# Fitting a nanobody to a fungal SCP2 domain

The target is an SCP2 domain-containing protein from the fungal family Cordycipitaceae, and the sequence shown may be just one domain of it.

Target sequence: MSVSNEKIPASQLFDVINEQLSENPDEVRDAIKKGNGIFAFTIKGNSGVTDSWHVDLKSTGRVGKGIGEKPSVTVVLDEDNFTKLFLGQANPQNLFMTGKLKIKGNLMKAMALQPILQVIRVKAKL

Starting nanobody: QVKLQQSGGGLVQPGGSLRLSCAASESIFRVPLWGWYRQAPGNQRELVATILNGDSTTYADSVKGRFTISRDNAKNTVYLQMNNLEPGDTAVYYCNLLSRTPSRRLRDYWGQGTQVTVSS

Predicted structure:
Amino acid sequence: MSVSNEKIPASQLFDVINEQLSENPDEVRDAIKKGNGIFAFTIKGNSGVTDSWHVDLKSTGRVGKGIGEKPSVTVVLDEDNFTKLFLGQANPQNLFMTGKLKIKGNLMKAMALQPILQVIRVKAKL
Amino acid sequence: QVKLQQSGGGLVQPGGSLRLSCAASESIFRVPLWGWYRQAPGNQRELVATILNGDSTTYADSVKGRFTISRDNAKNTVYLQMNNLEPGDTAVYYCNLLSRTPSRRLRDYWGQGTQVTVSS
């Protein structure tokens, strides 16, 4: 079931994350160990629309719409930087230091996003 | 199995232009993310450009205004138009496809690489 918002094309990556979590149980267990919390994302689309999602790395191991209940951290960034973060082409520390990522909640959890996303992003074998 | 076939590289003088192409061997219904990466000798592979469904594009700062990523879904093909090329653009360029197919899990596919050489 899709969680993407058509007005924010990069939100298609949340559907990708959700499918990886559902189809890769070992990677989910590792992500839950590393994350141990609910990670919320508020994405500012290039169109001007803003919307939110969360990745539950505490119990469900799934993506949901909205920031969720009592997220450990909410990160706010635009869709371009979210795409770069997902691709491993930006890291949370650099984005935070340059003002491209805002953090509400646990700063240390936010800094752990890159290794967590790497665990979630399963590369296809060619 | 999806394969990515690249073409369009070569040798060009500074200020010149090249267009890279990358075609997928099979029809792909849900192509959320195409990308171009490059790797110069002795360096790590770096992102050049990406394009999502809905035509949201992202570029490395070093190529903004000079390179344009585009796609033709009917041909399962992504393109990189490279204008005003500089010697620093010399690298092997790789296309990347992150895609879901109806019969497959999420796959990260890479092309074989295309050499681009910008030499005065």

The site spans a helix carrying target P9, Q12, V16 and E19, a hydrophobic patch at F86 and L87, and the C-terminal tail. Numbering runs sequentially along each chain, without an antibody scheme. Every structure here, and every verdict on binding, comes from calculation rather than experiment. Each trial mutates the working design, the best nanobody so far, and is compared with it.

## 1. What does S56D do in CDR2?

S56D is predicted to be harmful. The serine rests against target P9, but with aspartate the nanobody has no reliable placement. A negative charge may sit badly near the target's E79 and D80. The serine stays.

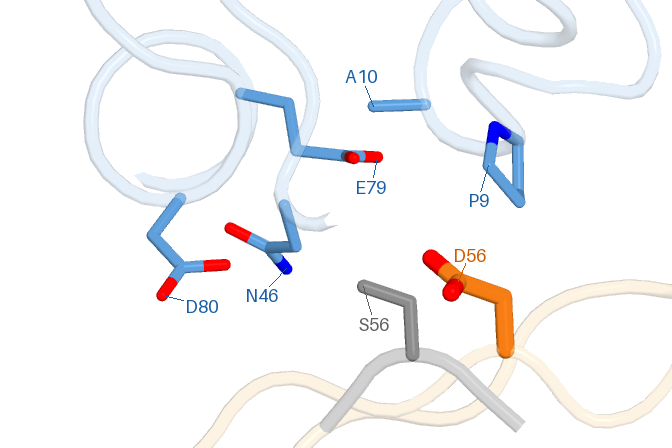
S56D near target P9, E79 and D80, with the old side chain gray, the new one orange and target residues blue. These views use one predicted model apiece and draw its polar contacts as dashes; the text goes by what most predictions agree on, which may be fewer bonds.

## 2. How does R100N fare in CDR3?

The calculation favors R100N, and it enters the working design. Arginine lies along target E19 and forms a salt bridge with it, while asparagine offers a hydrogen bond. Elsewhere, binder L33 gains contact with target F86, L52 with L13, and R105 with V122. The shorter side chain may let the loops settle better, and binder R30 supplies a salt bridge to E19 in this design.

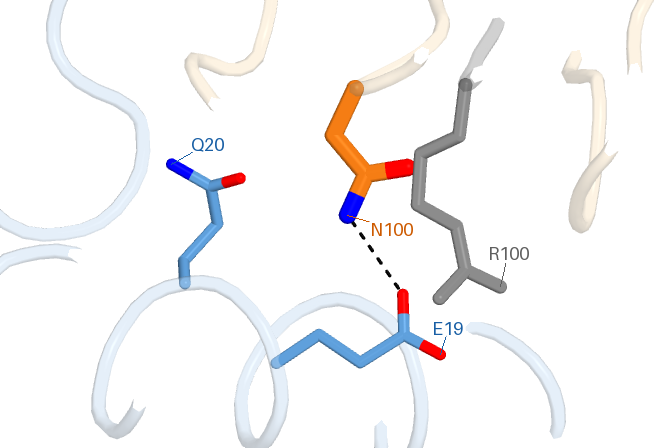
R100N near target E19 and Q20, with the old binder laid onto the new pose.

## 3. What happens with L52F, S56A and L106G together?

The trio is predicted to be harmless, with no clear gain, and is not kept. In CDR2, F52 extends beyond target L13 to P9, A10 and T83, while A56 keeps P9 but gives up serine's hydrogen bond to E79. In CDR3, G106 only grazes target Q20, where leucine also meets V16 and R121. The nanobody shifts, bringing its N100 against V16 and breaking R30's salt bridge. Gains and losses may cancel.

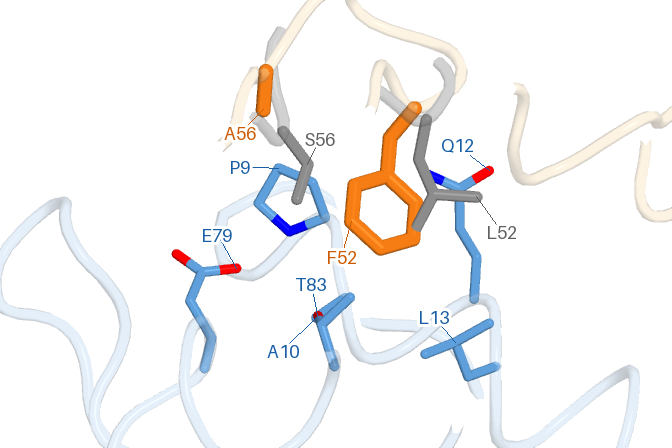
L52F and S56A near target P9, A10, L13, E79 and T83.

## 4. What about L52G?

L52G is predicted to be very damaging and is dropped. Leucine leans on target L13, whereas the glycine variant finds no convincing pose. Removing the side chain probably takes away a hydrophobic anchor and may also loosen CDR2.

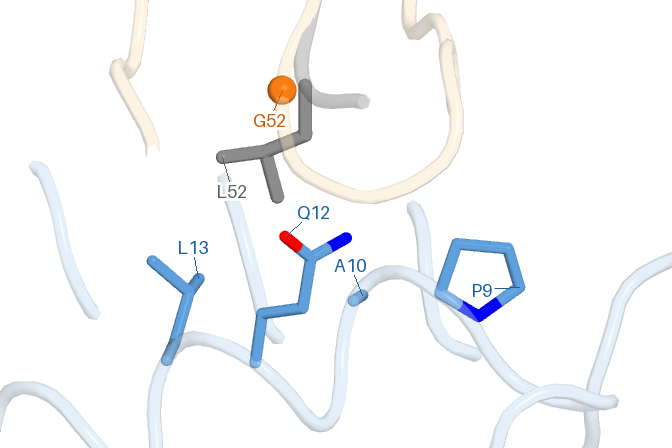
L52G near target P9, A10, Q12 and L13, with the variant laid onto the earlier pose.

## 5. And L52F on its own?

Alone, L52F is disfavored by the calculation. The ring again adds target P9, A10 and T83 to leucine's contact with L13, but binder L33 loses F86 and R105 loses V122. The extra bulk seems to disturb the fit elsewhere, a cost its companion mutations in trial 3 may have offset. Leucine remains.

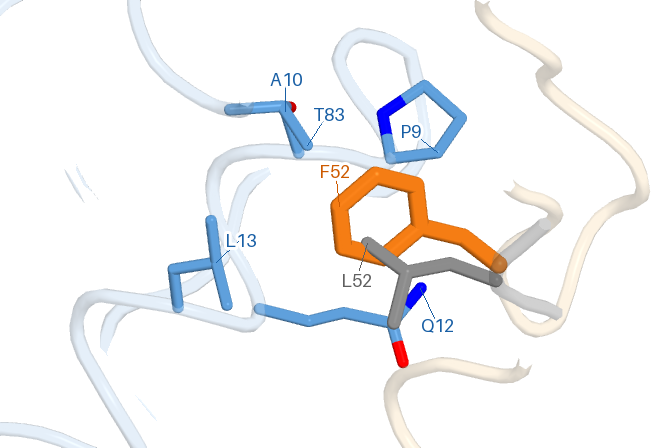
L52F near target P9, A10, L13 and T83.

## 6. What do R30L, L33F and R105K do together?

This combination is predicted to be severely harmful and is discarded. Beforehand, in CDR1, R30 pairs with target E19 and L33 covers F86 and L87. In CDR3, R105 pairs with target E27 and touches V122. Afterward, no dependable pose emerges. The lost charge, the larger ring or the shorter basic side chain could each be responsible.

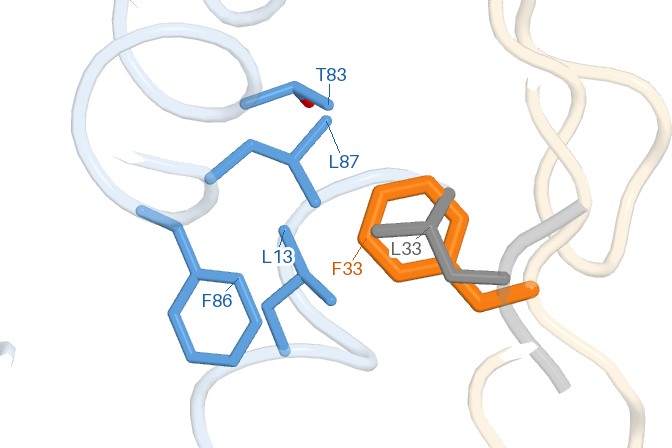
L33F near target F86 and L87, with the variant laid onto the earlier pose.

## 7. How do R30N, S56W and D108S fare?

The calculation disfavors this set, so it is left behind. N30 has no lasting contact to replace the salt bridge to target E19, though binder R104 takes that over. W56 lies against target P9 and E79 without serine's hydrogen bond. In CDR3, S108 trades a salt bridge to target R121 for a backbone hydrogen bond with A124 and contact with L126. Binder L33 and L52 also lose F86 and L13. No single mutation can be blamed.

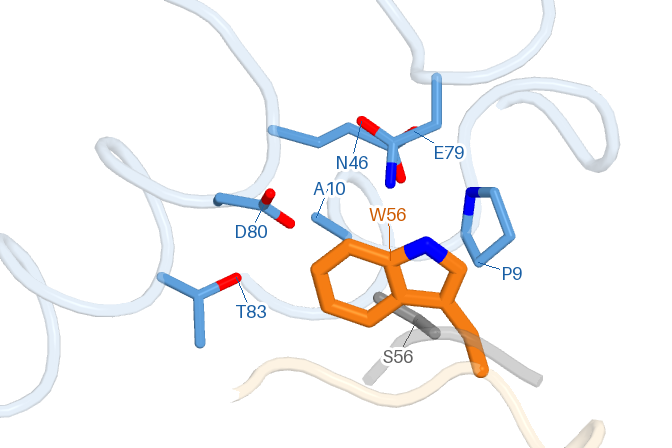
S56W near target P9, E79, D80 and T83.

## 8. What does G54Y change in CDR2?

G54Y is predicted to be damaging and is not adopted. Glycine just brushes target P9, while tyrosine rests on Q12. That added contact does not explain the outcome, though a rigid ring may be awkward in this turn.

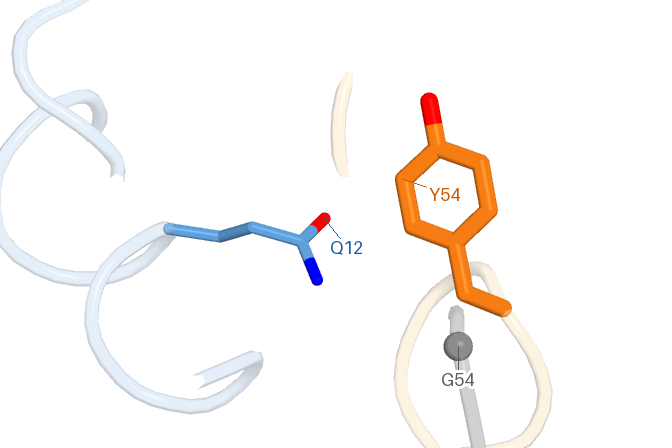
G54Y beside target Q12.

## 9. What is the effect of L33R?

The calculation strongly disfavors L33R. Leucine nestles against target F86 and L87, but with arginine the complex has no trustworthy arrangement. Burying a charge against this greasy patch is probably costly. The working design is unchanged.

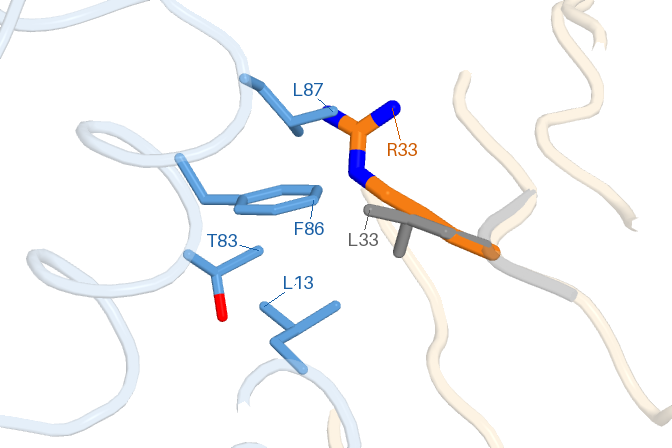
L33R near target F86 and L87, with the variant laid onto the earlier pose.

## 10. What comes of P32S, L33I and S56G?

Together they are predicted to be advantageous, and all three carry forward. CDR1 position 32 makes no steady contact before or after. I33 touches target F86 and L87 more lightly than leucine does and skims L13, while G56 gives up the E79 hydrogen bond and only grazes P9.

The gains appear nearby: binder T50 meets target L87, T58 hydrogen-bonds to D80, and G54 takes over N53's backbone hydrogen bond with Q12. CDR2 may be seating better, but the credit belongs to the group.

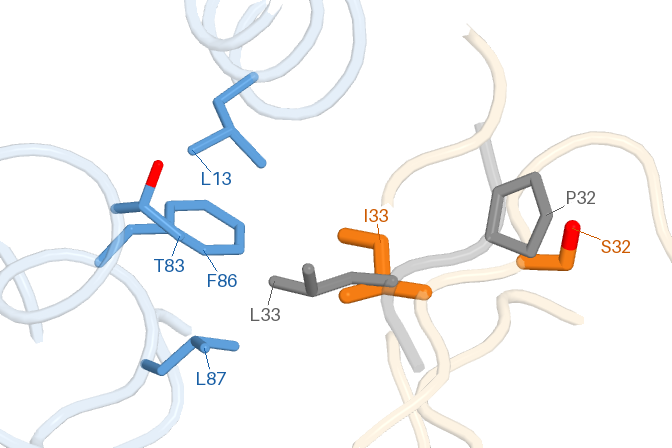
L33I and P32S, with target L13, T83, F86 and L87.

## 11. What about G54K?

G54K is predicted to be helpful and joins the working design. Lysine keeps glycine's backbone hydrogen bond with target Q12, binder N53 regains its own, and L52 now touches Q12 too. Binder R104 loses contact with E23. No new salt bridge appears, so the benefit may lie in the loop's shape. Flexible lysine might suit the turn better than tyrosine, although the two are tested in different backgrounds.

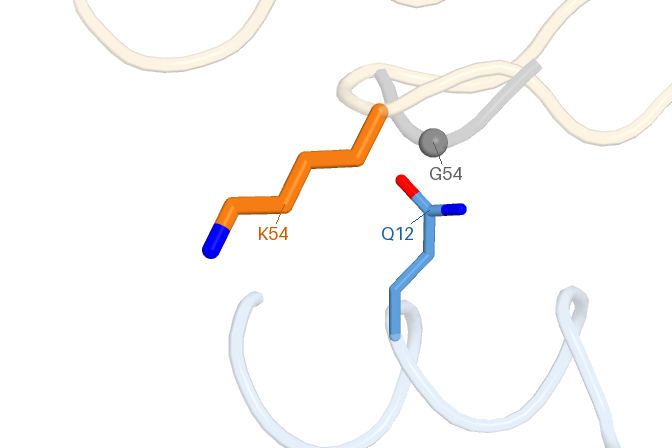
G54K beside target Q12.

## 12. How does L106D fare?

L106D is predicted to be highly damaging and is rejected. Leucine fits against target V16, Q20 and R121, and its backbone hydrogen-bonds with those of I120 and V122. Aspartate loses all of this and merely brushes K125. Since glycine is tolerated within trial 3's combination, the problem may be a charge in a partly hydrophobic niche as much as the missing leucine.

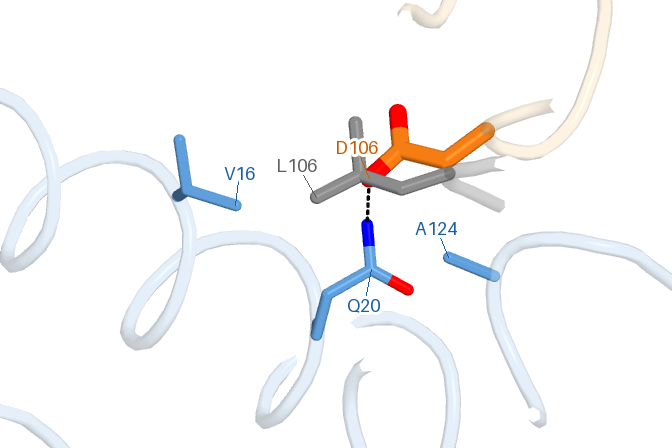
L106D near target V16, Q20 and A124, with the old binder laid onto the new pose.

## 13. What does R107N do in CDR3?

R107N is predicted to be tolerated, without improvement, so arginine stays. Arginine skims target V122, and asparagine skims V122 through K125. Binder K64 gains a salt bridge to D80, while L98 and L106 lose contact with R121 and L106 loses its backbone bond to V122. These changes may offset one another, and neither side chain at 107 appears to be an anchor.

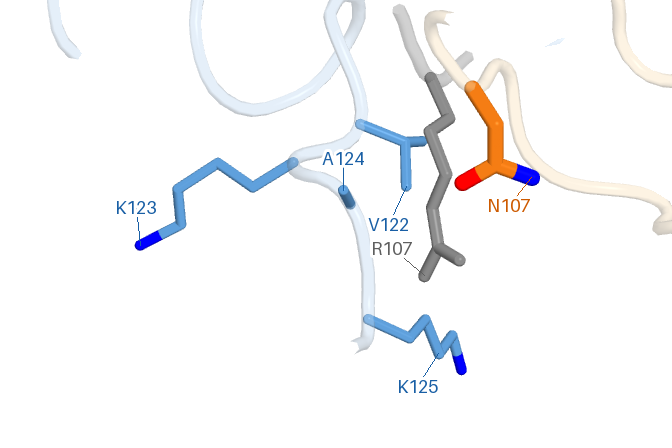
R107N near target V122, K123, A124 and K125.

## 14. What happens with G56L?

G56L is disfavored by the calculation, and glycine is retained. Where glycine hardly reaches target P9, leucine presses against P9, A10 and L13. Binder L52, however, loses A10 and L13, and framework L47 loses Q89. Despite some gains elsewhere, the new leucine seems to compete with L52 for the same surface.

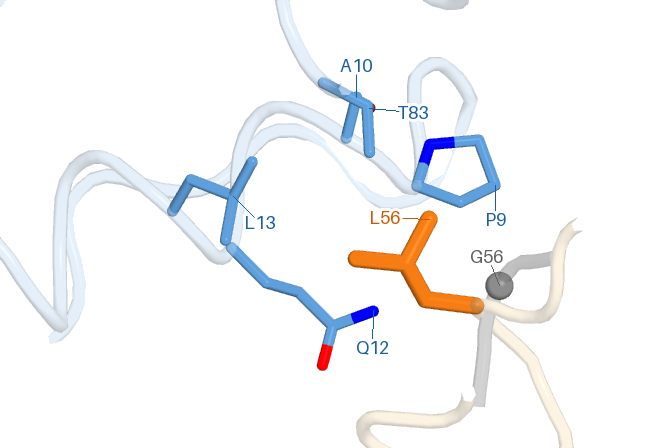
G56L near target P9, A10 and L13.

## 15. What is the effect of T50N?

The calculation finds T50N neutral, so it is not carried forward. Both threonine and asparagine lie against target L87, and binder K54 adds a contact with Q12. This CDR2 position appears to accept either small polar side chain.

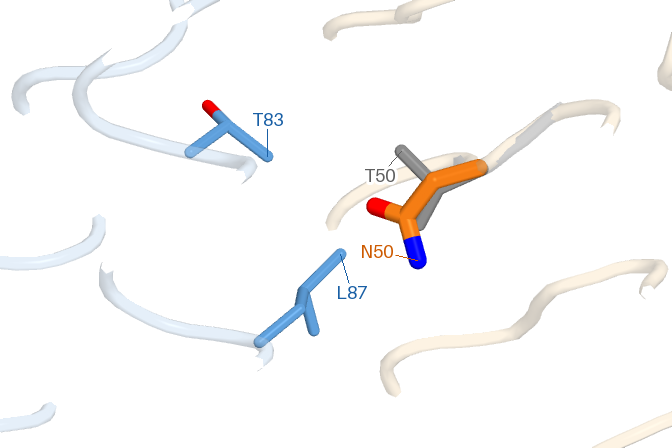
T50N near target T83 and L87.

## What the predictions favor

The best design comes from trial 11 and carries P32S, L33I, G54K, S56G and R100N. It is predicted to be far better than the start, with a confidently modelled interface.

Final nanobody: QVKLQQSGGGLVQPGGSLRLSCAASESIFRVSIWGWYRQAPGNQRELVATILNKDGTTYADSVKGRFTISRDNAKNTVYLQMNNLEPGDTAVYYCNLLSNTPSRRLRDYWGQGTQVTVSS

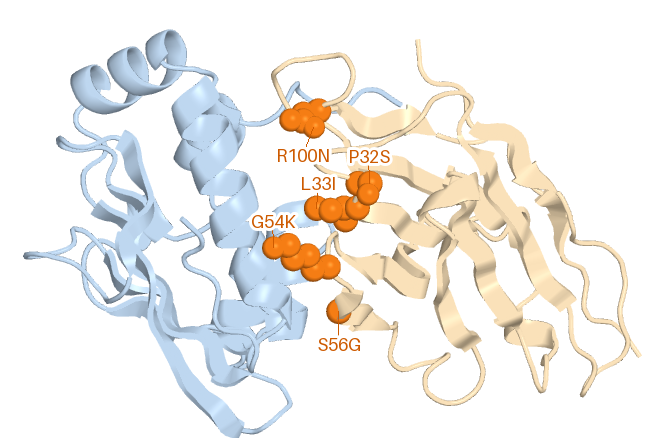
The final complex, with the target pale blue, the binder pale orange and side chains that differ from the start as orange spheres.

The predictions favor leucine at two binder positions: 52, against target A10, Q12 and L13, and 106, against V16, Q20 and R121. Backbone hydrogen bonds support both, from binder 53 to 55 onto target Q12 and from 106 onto I120 and V122. Position 33 suits an aliphatic side chain, 56 a small uncharged residue, 54 lysine, and 100 asparagine over arginine.

Around these, the model pairs binder R30 with target E19 and E23, and D108 with R121, while R105 lies against N24, R121 and V122. Those three positions are changed only in combinations, so their individual value is uncertain. Binder T58 meets target D80, and framework Y37 and L47 meet Q89. Positions 50 and 107 show some latitude.

The calculations argue against arginine at 33, aspartate at 56 or 106, and glycine at 52. They also discourage simply adding bulk to CDR2: F52, Y54 and L56 each make new contacts, yet each alone is predicted to be harmful.